The target, a heavy-metal-associated domain-containing protein from Alphaproteobacteria: MATFSIPSTSCGHCRAKVEKTIHALDAEAQIDFDMASRSINLRSRADPDSVQTALAAAGYPASLV

The starting antibody Fv: VH: EVQLLQSGAELVRPGALVKLSCKASGFEASALLLHWVKQRPEQGLEWFGWIFIILDKAIYDPKFQGKASITADTSSNTAYLQLSSLTSEDTAVYYCAGRSVFSGKRDYWGQGTSVTVSS VL: DVLMTQTPLSLPVSLGDQASISCRSSQSLLNSNGNNKLEWYLQKPGQSPKLLIYKDSNRGSGVPDRFSGSGSGTDFTLKISRVEAEDLGVYYCFQYFQIPPTFGGGTKLEIK

Predicted starting complex, target first:
Amino acid sequence: MATFSIPSTSCGHCRAKVEKTIHALDAEAQIDFDMASRSINLRSRADPDSVQTALAAAGYPASLV
Amino acid sequence: EVQLLQSGAELVRPGALVKLSCKASGFEASALLLHWVKQRPEQGLEWFGWIFIILDKAIYDPKFQGKASITADTSSNTAYLQLSSLTSEDTAVYYCAGRSVFSGKRDYWGQGTSVTVSS
Amino acid sequence: DVLMTQTPLSLPVSLGDQASISCRSSQSLLNSNGNNKLEWYLQKPGQSPKLLIYKDSNRGSGVPDRFSGSGSGTDFTLKISRVEAEDLGVYYCFQYFQIPPTFGGGTKLEIK
């Protein structure tokens, strides 16, 4: 379980892009969005640093919390 | 087990363009973050870009962004490095290096591609 | 860019010696999850580089336990408890905390 703060996620379109990016790395990833805090909780095989890098490459800079 | 096979040596003139390849094969070869690393003769290592093959998304060192173009073909698990407007400063060995998105324990390096820019 | 300063530039040793290589970053490499985004690589003569240490202190696959890494945010050390002939080459530290990721200038481990 890893938590990411993604300040740039303010809409449903942004959520969809974040989900697509993560699922390209790990199709079985479980993603729980908290839109109020602009954060996600992630259960995935993918290394959290790799997820962080992929989100940045997709235009969604993220911080591990 | 992943293997990275790079394309052969290039001897080119200044101002030319060259496109190098790095083919990933083996178990989960599509789940790599690939680095491109430059090493000039008798000098150290210089990172200049990443690509996730499965996303075809590259991140660059800003100093190389007009020089290098990094792409991928996800169907063949092959990354490409295109170098443009070649000068003697581009004479180097170019490595691709991969890390699994699932584990940091093991890295995979191509054998390197020598590019020589000669007038 | 994060500047990575390695010392020494050249480290002459006798086989069986301890060796210590230092890497200093111009800013902290400590991620909020407690991991330093710092790696060590060895490039033996005529070969591609190979990972030795990831996240400042974890040995890569197949790396002998005579190699150890340690560090704090900005100051990192690679130690070799007993140098063997196969350990000779150039050691690089590498940060991937900030884009662009950067290598140190290298430390050449060589016979006296």

The site spanned helical residues (Ala24, Leu25, Asp49, Ser50, Gln52, Thr53, Ala54, Ala57) and loop residues (Arg45 to Asp47, Ser63 to Val65). Target residues carry no prefix here, while H: and L: mark the antibody's heavy and light chains, each numbered sequentially. Every structure and outcome reflects what a model predicted, and none was measured at the bench.

The first variant combined H:p.Val101Ile with L:p.Asn31Gln, and it outperformed the starting design in silico. In CDR-H3, isoleucine kept valine's contact with Ser50 and backbone hydrogen bond to Asp47, and also touched Leu25. In CDR-L1, the longer glutamine hydrogen-bonded to Gln52 instead of Asp49. Either gain in reach may have helped, and both changes entered the baseline.

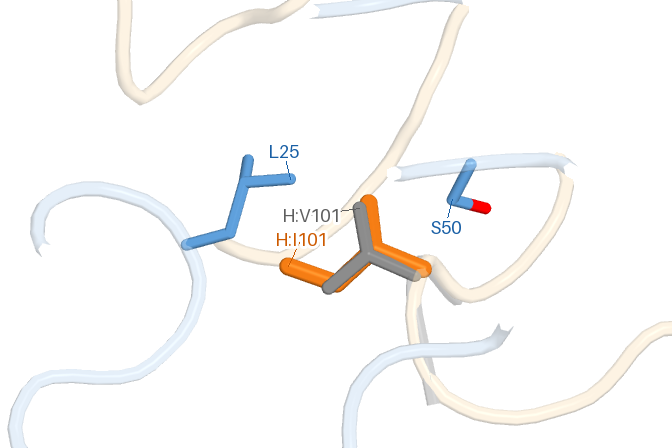
H:p.Val101Ile near Leu25 and Ser50, with the old side chain gray, the new one orange and target residues blue. Dashes in these pictures mark polar contacts in a single prediction; the text counts only contacts that most of the models share.

With H:p.Phe52Lys and H:p.Ile54Val in CDR-H2, predicted binding was much weaker. H:Phe52 had rested against Leu25, Ser50, Thr53 and Ala54, whereas H:Ile54 only grazed Ala24 and Leu25. The variant could not be placed reliably on the target, plausibly because lysine brought a charge to a largely nonpolar patch.

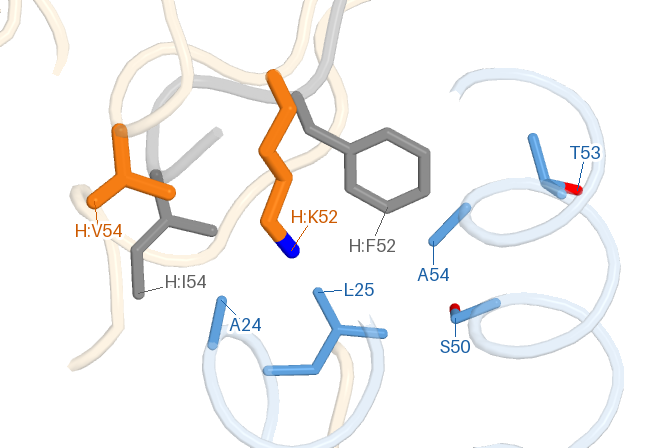
H:p.Phe52Lys and H:p.Ile54Val, overlaid on the earlier pose, with Ala24, Leu25, Ser50, Thr53 and Ala54.

The predicted effect of H:p.Ser100Gly with L:p.Lys37Arg was negative. Position H:100 only brushed Ser50 either way. L:Lys37 had formed both a salt bridge with Asp49 and a hydrogen bond to Gln52, and arginine kept only the bridge. H:Glu28 also lost its salt bridge to Arg45. Lysine may fit this polar spot better, though glycine could also have loosened CDR-H3.

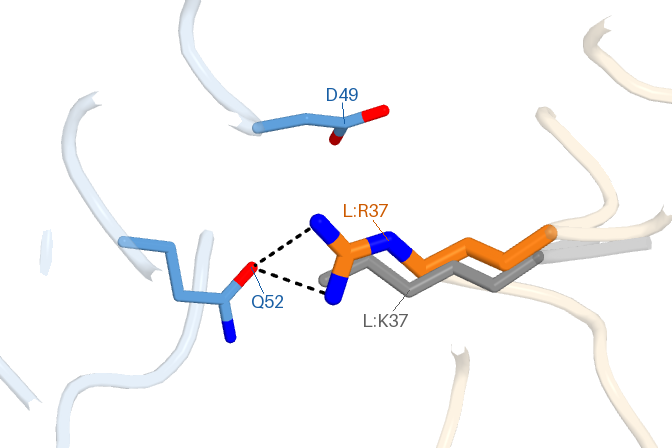
L:p.Lys37Arg beside Asp49 and Gln52.

Pairing H:p.Lys57Leu with H:p.Phe102Asn weakened the modelled interaction. Leucine sat against Ala57 as lysine had. H:Phe102, however, had lain on Arg45 and Ala46, and the small, polar asparagine merely skimmed that loop. The H:Glu28 bridge disappeared here too. An aromatic ring can cover much of an arginine side chain, so its removal seemed the likelier cost.

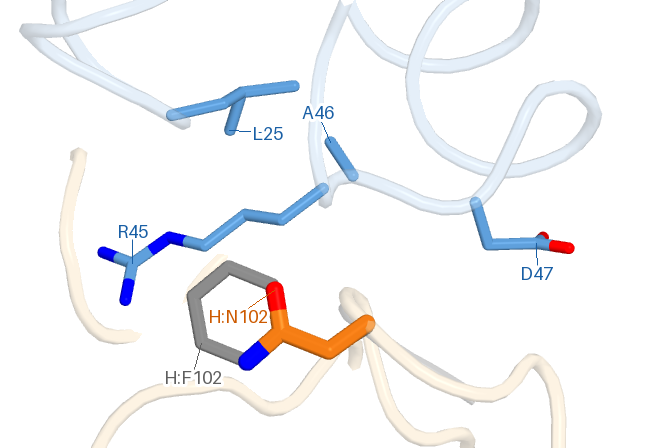
H:p.Phe102Asn with Leu25, Arg45, Ala46 and Asp47.

H:p.Phe52Val plus L:p.Lys55Arg left predicted binding about the same. Valine retained only Ala54 from the ring's footprint. Meanwhile, arginine in CDR-L2 formed salt bridges with Asp47 and Asp49, which lysine had hardly reached in this baseline, and H:Ile59 picked up Ala56. Better charge pairing may have offset lost packing. Neither change was kept.

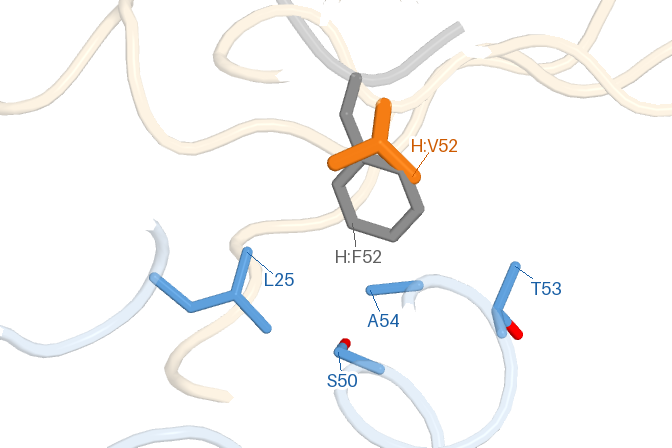
H:p.Phe52Val facing Leu25, Ser50, Thr53 and Ala54.

A variant carrying H:p.Phe102Leu and L:p.Tyr96Lys underperformed in silico. Leucine held on to Arg45 but not Ala46. In CDR-L3, tyrosine had both leaned on Asp49 and hydrogen-bonded to it, while lysine made no lasting contact. A positive charge near an acidic residue was apparently not enough, although the cost could have come from losing either ring.

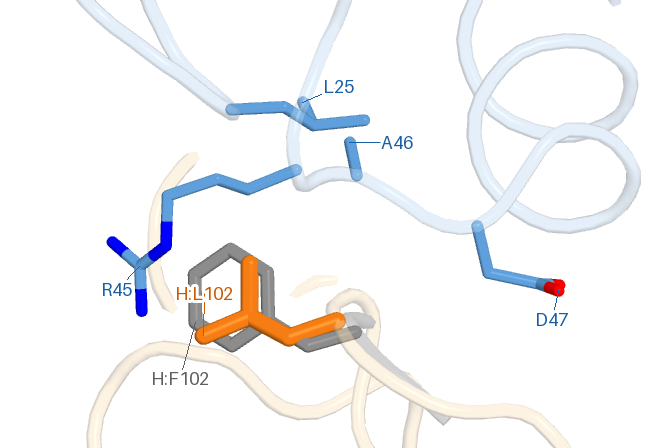
H:p.Phe102Leu with Leu25, Arg45, Ala46 and Asp47.

Together, H:p.Ile101Val, L:p.Gln31Asp and L:p.Asp56Ala were computed to be unfavorable. Valine matched isoleucine's contacts, even at Leu25, and position L:56 stayed off the target. The visible losses were the hydrogen bond from L:31 to Gln52 and the packing of L:Tyr96 on Asp49. Aspartate was probably too short to stand in for glutamine.

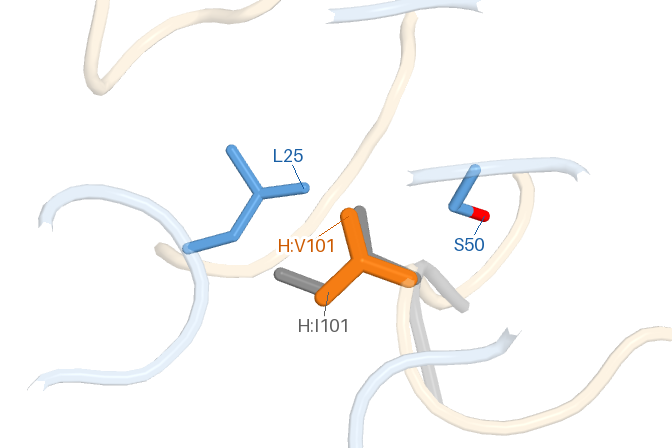
H:p.Ile101Val near Leu25 and Ser50.

H:p.Leu33Asn with H:p.Phe52Asp had a strongly negative predicted effect. H:Leu33, in CDR-H1, had shared Thr53 with H:Phe52, and once both were polar, no dependable binding pose emerged. Lysine and aspartate at H:52 had now each accompanied a collapse where valine had not, suggesting that this patch tolerated a smaller side chain more readily than a charged one.

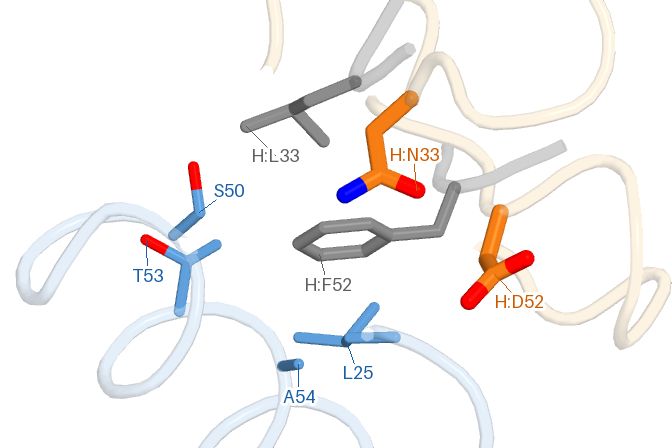
H:p.Leu33Asn and H:p.Phe52Asp, overlaid on the earlier pose, with Leu25, Ser50, Thr53 and Ala54.

Predicted binding was stronger with H:p.Ala31Lys, H:p.Gly104Arg and L:p.Gln31Glu. Both heavy-chain positions had lacked steady contacts. Now H:Lys31 hydrogen-bonded to the Leu25 backbone and H:Arg104 lay against Asp49, though H:Ile101 stopped packing on Ser50. L:Glu31 kept the Gln52 hydrogen bond and added both packing and a backbone hydrogen bond at Leu64. Glutamate has glutamine's length and accepts hydrogen bonds well, which may have let it link helix and loop. The credit could not be divided, and all three joined the baseline.

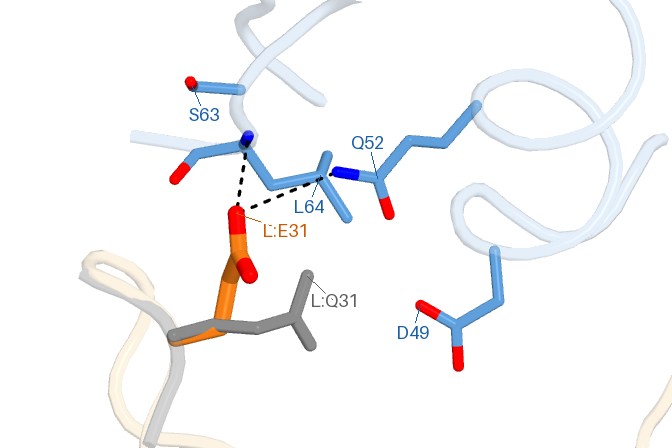
L:p.Gln31Glu among Asp49, Gln52, Ser63 and Leu64.

L:p.Glu31Leu and L:p.Lys37His made the modelled interaction weaker. Leucine, whose side chain cannot hydrogen-bond, was left in marginal contact with Gln52 and Leu64. Histidine packed and hydrogen-bonded at Asp49, but without lysine's salt bridge or its link to Gln52. L:Ser32 gained a hydrogen bond to the Leu64 backbone as L:Asn33 slipped off that residue. Leaving Gln52 without these partners was a likely cost.

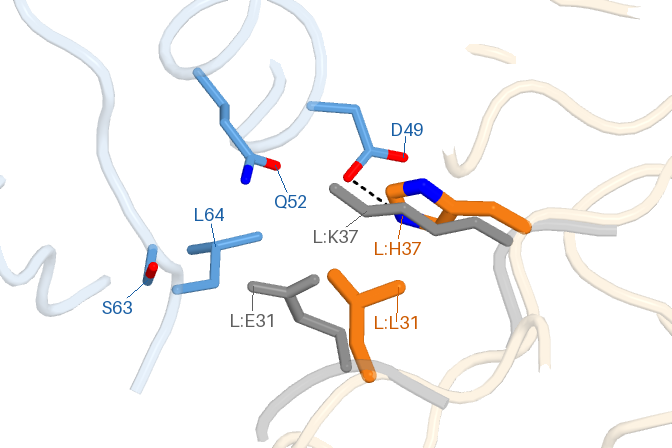
L:p.Glu31Leu and L:p.Lys37His with Asp49, Gln52, Ser63 and Leu64.

The combination of H:p.Ile101Arg and L:p.Glu31Ile was computed to be unfavorable. Arginine preserved the Leu25 packing and the backbone-mediated bonds to Asp47 and Ser50, and added a hydrogen bond to the Leu25 backbone. L:Ile31 lost glutamate's hydrogen bonds and scarcely reached Leu64. Elsewhere, H:Leu55 met Ala54 and the H:Glu28 bridge broke. The contacts pointed more toward L:31 than H:101.

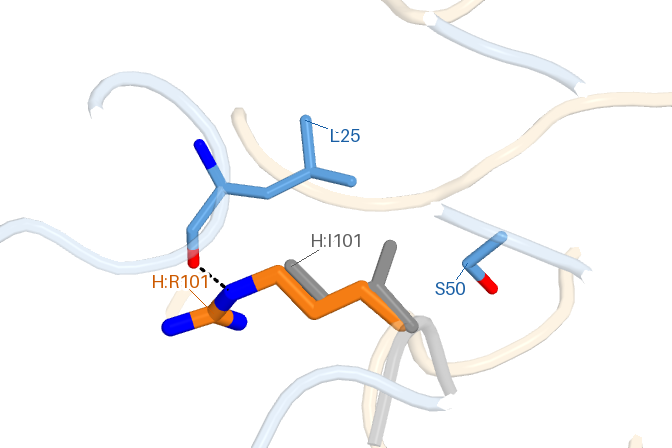
H:p.Ile101Arg near Leu25 and Ser50.

H:p.Arg104Asn alongside L:p.Glu31Leu underperformed the baseline in silico. Asparagine traded packing on Asp49 for a hydrogen bond to Asp47, and leucine again gave up glutamate's hydrogen bonds. L:Ser32 and L:Asn33 also lost their packing on Val65 and Leu64, suggesting that a polar anchor at L:31 helped seat the whole of CDR-L1.

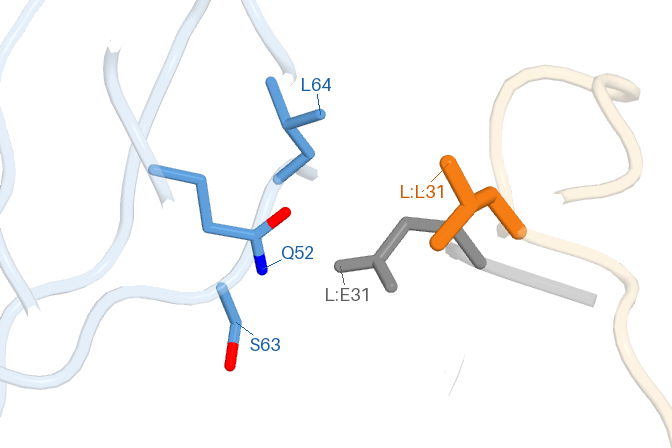
L:p.Glu31Leu with Gln52, Ser63 and Leu64.

The predicted effect of H:p.Ile101Thr with L:p.Ser32Asp was neutral. Threonine kept the Leu25 contact and the Asp47 backbone bond, gaining Ala46 but losing the bond to Ser50. Aspartate touched Val65 as serine had. H:Lys31 and H:Leu55 added packing, while L:Glu31 came close to the like-charged Asp49. Gains and losses may have cancelled, and the baseline stayed.

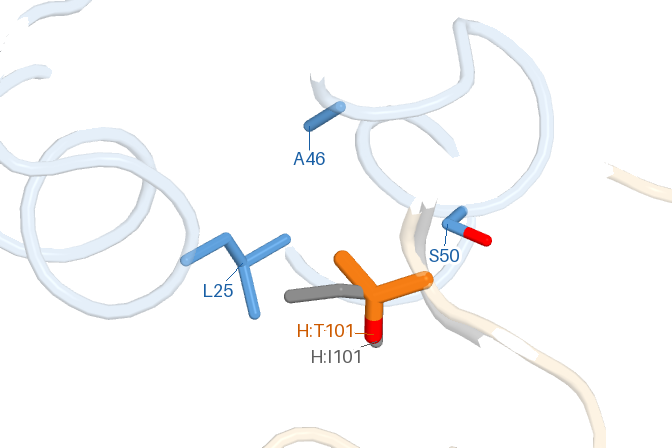
H:p.Ile101Thr with Leu25, Ala46 and Ser50.

With H:p.Ile59Thr and H:p.Asp107Ile, the modelled interaction got stronger. Threonine gave up isoleucine's contact with Ala57, and position H:107 made no steady contact before or after. H:Leu55 gained Ala54, but H:Phe102 left Ala46, and the salt bridges from H:Glu28 to Arg45 and L:Lys55 to Asp47 were lost. These contacts did not explain the improvement, which may have come from loop shape. Both changes were carried forward.

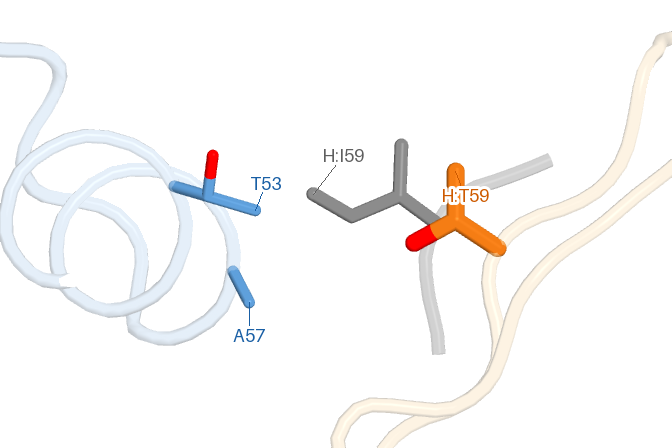
H:p.Ile59Thr near Thr53 and Ala57.

For H:p.Ser103Gly with L:p.Ser32Thr, predicted binding was weaker. Position H:103 only grazed Asp47 in either form. Threonine kept the Val65 contact and added a hydrogen bond to the Leu64 backbone, and H:Arg104 gained a salt bridge with Asp49. Such gains did not account for the decline, though glycine may have made CDR-H3 too flexible.

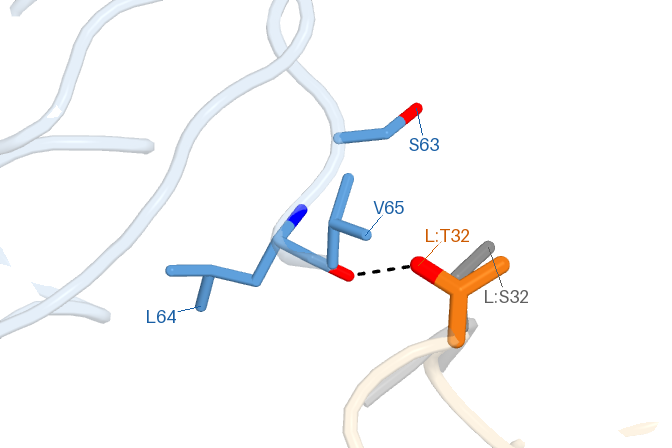
L:p.Ser32Thr beside Ser63, Leu64 and Val65.

The best design carried H:p.Ala31Lys, H:p.Ile59Thr, H:p.Val101Ile, H:p.Gly104Arg, H:p.Asp107Ile and L:p.Asn31Glu. It far outperformed the start in silico, with a confidently predicted interface.

Its sequence: VH: EVQLLQSGAELVRPGALVKLSCKASGFEASKLLLHWVKQRPEQGLEWFGWIFIILDKATYDPKFQGKASITADTSSNTAYLQLSSLTSEDTAVYYCAGRSIFSRKRIYWGQGTSVTVSS VL: DVLMTQTPLSLPVSLGDQASISCRSSQSLLESNGNNKLEWYLQKPGQSPKLLIYKDSNRGSGVPDRFSGSGSGTDFTLKISRVEAEDLGVYYCFQYFQIPPTFGGGTKLEIK

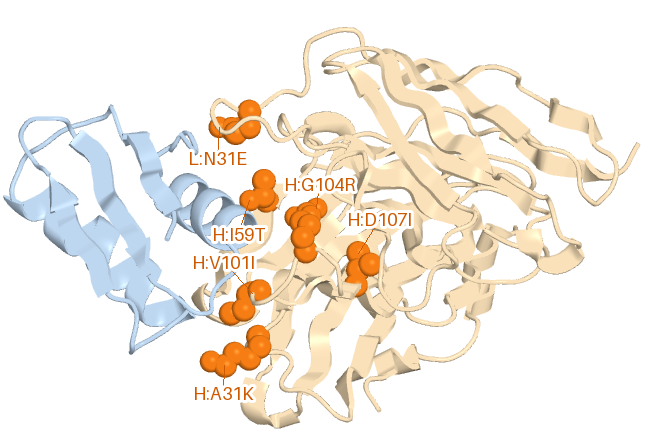
The final complex, with the target pale blue, the binder pale orange and side chains that differ from the start as orange spheres.

On this target, the predictions favored nonpolar cover over Leu25, Thr53 and Ala54, supplied by H:Trp50, H:Phe52 and H:Leu55. In CDR-H3 they favored an aromatic H:102 against Arg45, and a residue at H:101 that touched Leu25 while its backbone bonded to Asp47, a role several side chains could fill.

Around Asp49 and Gln52, they favored polar groups with the right reach: lysine at L:37, tyrosine at L:96 and arginine at H:104. Position L:31 did best with a long hydrogen-bonding side chain, glutamine or glutamate, with glutamate also reaching Leu64 beside the contacts of L:Ser32 and L:Asn33.

Since changes always came in groups, the warnings remain inferences. The predictions argued against a charge at H:52, aspartate or a hydrophobic residue at L:31, replacing the rings at H:102 and L:96, and new glycines at H:100 or H:103. The salt bridges from H:Glu28 and L:Lys55 appeared dispensable, and extra contacts alone did not guarantee stronger predicted binding.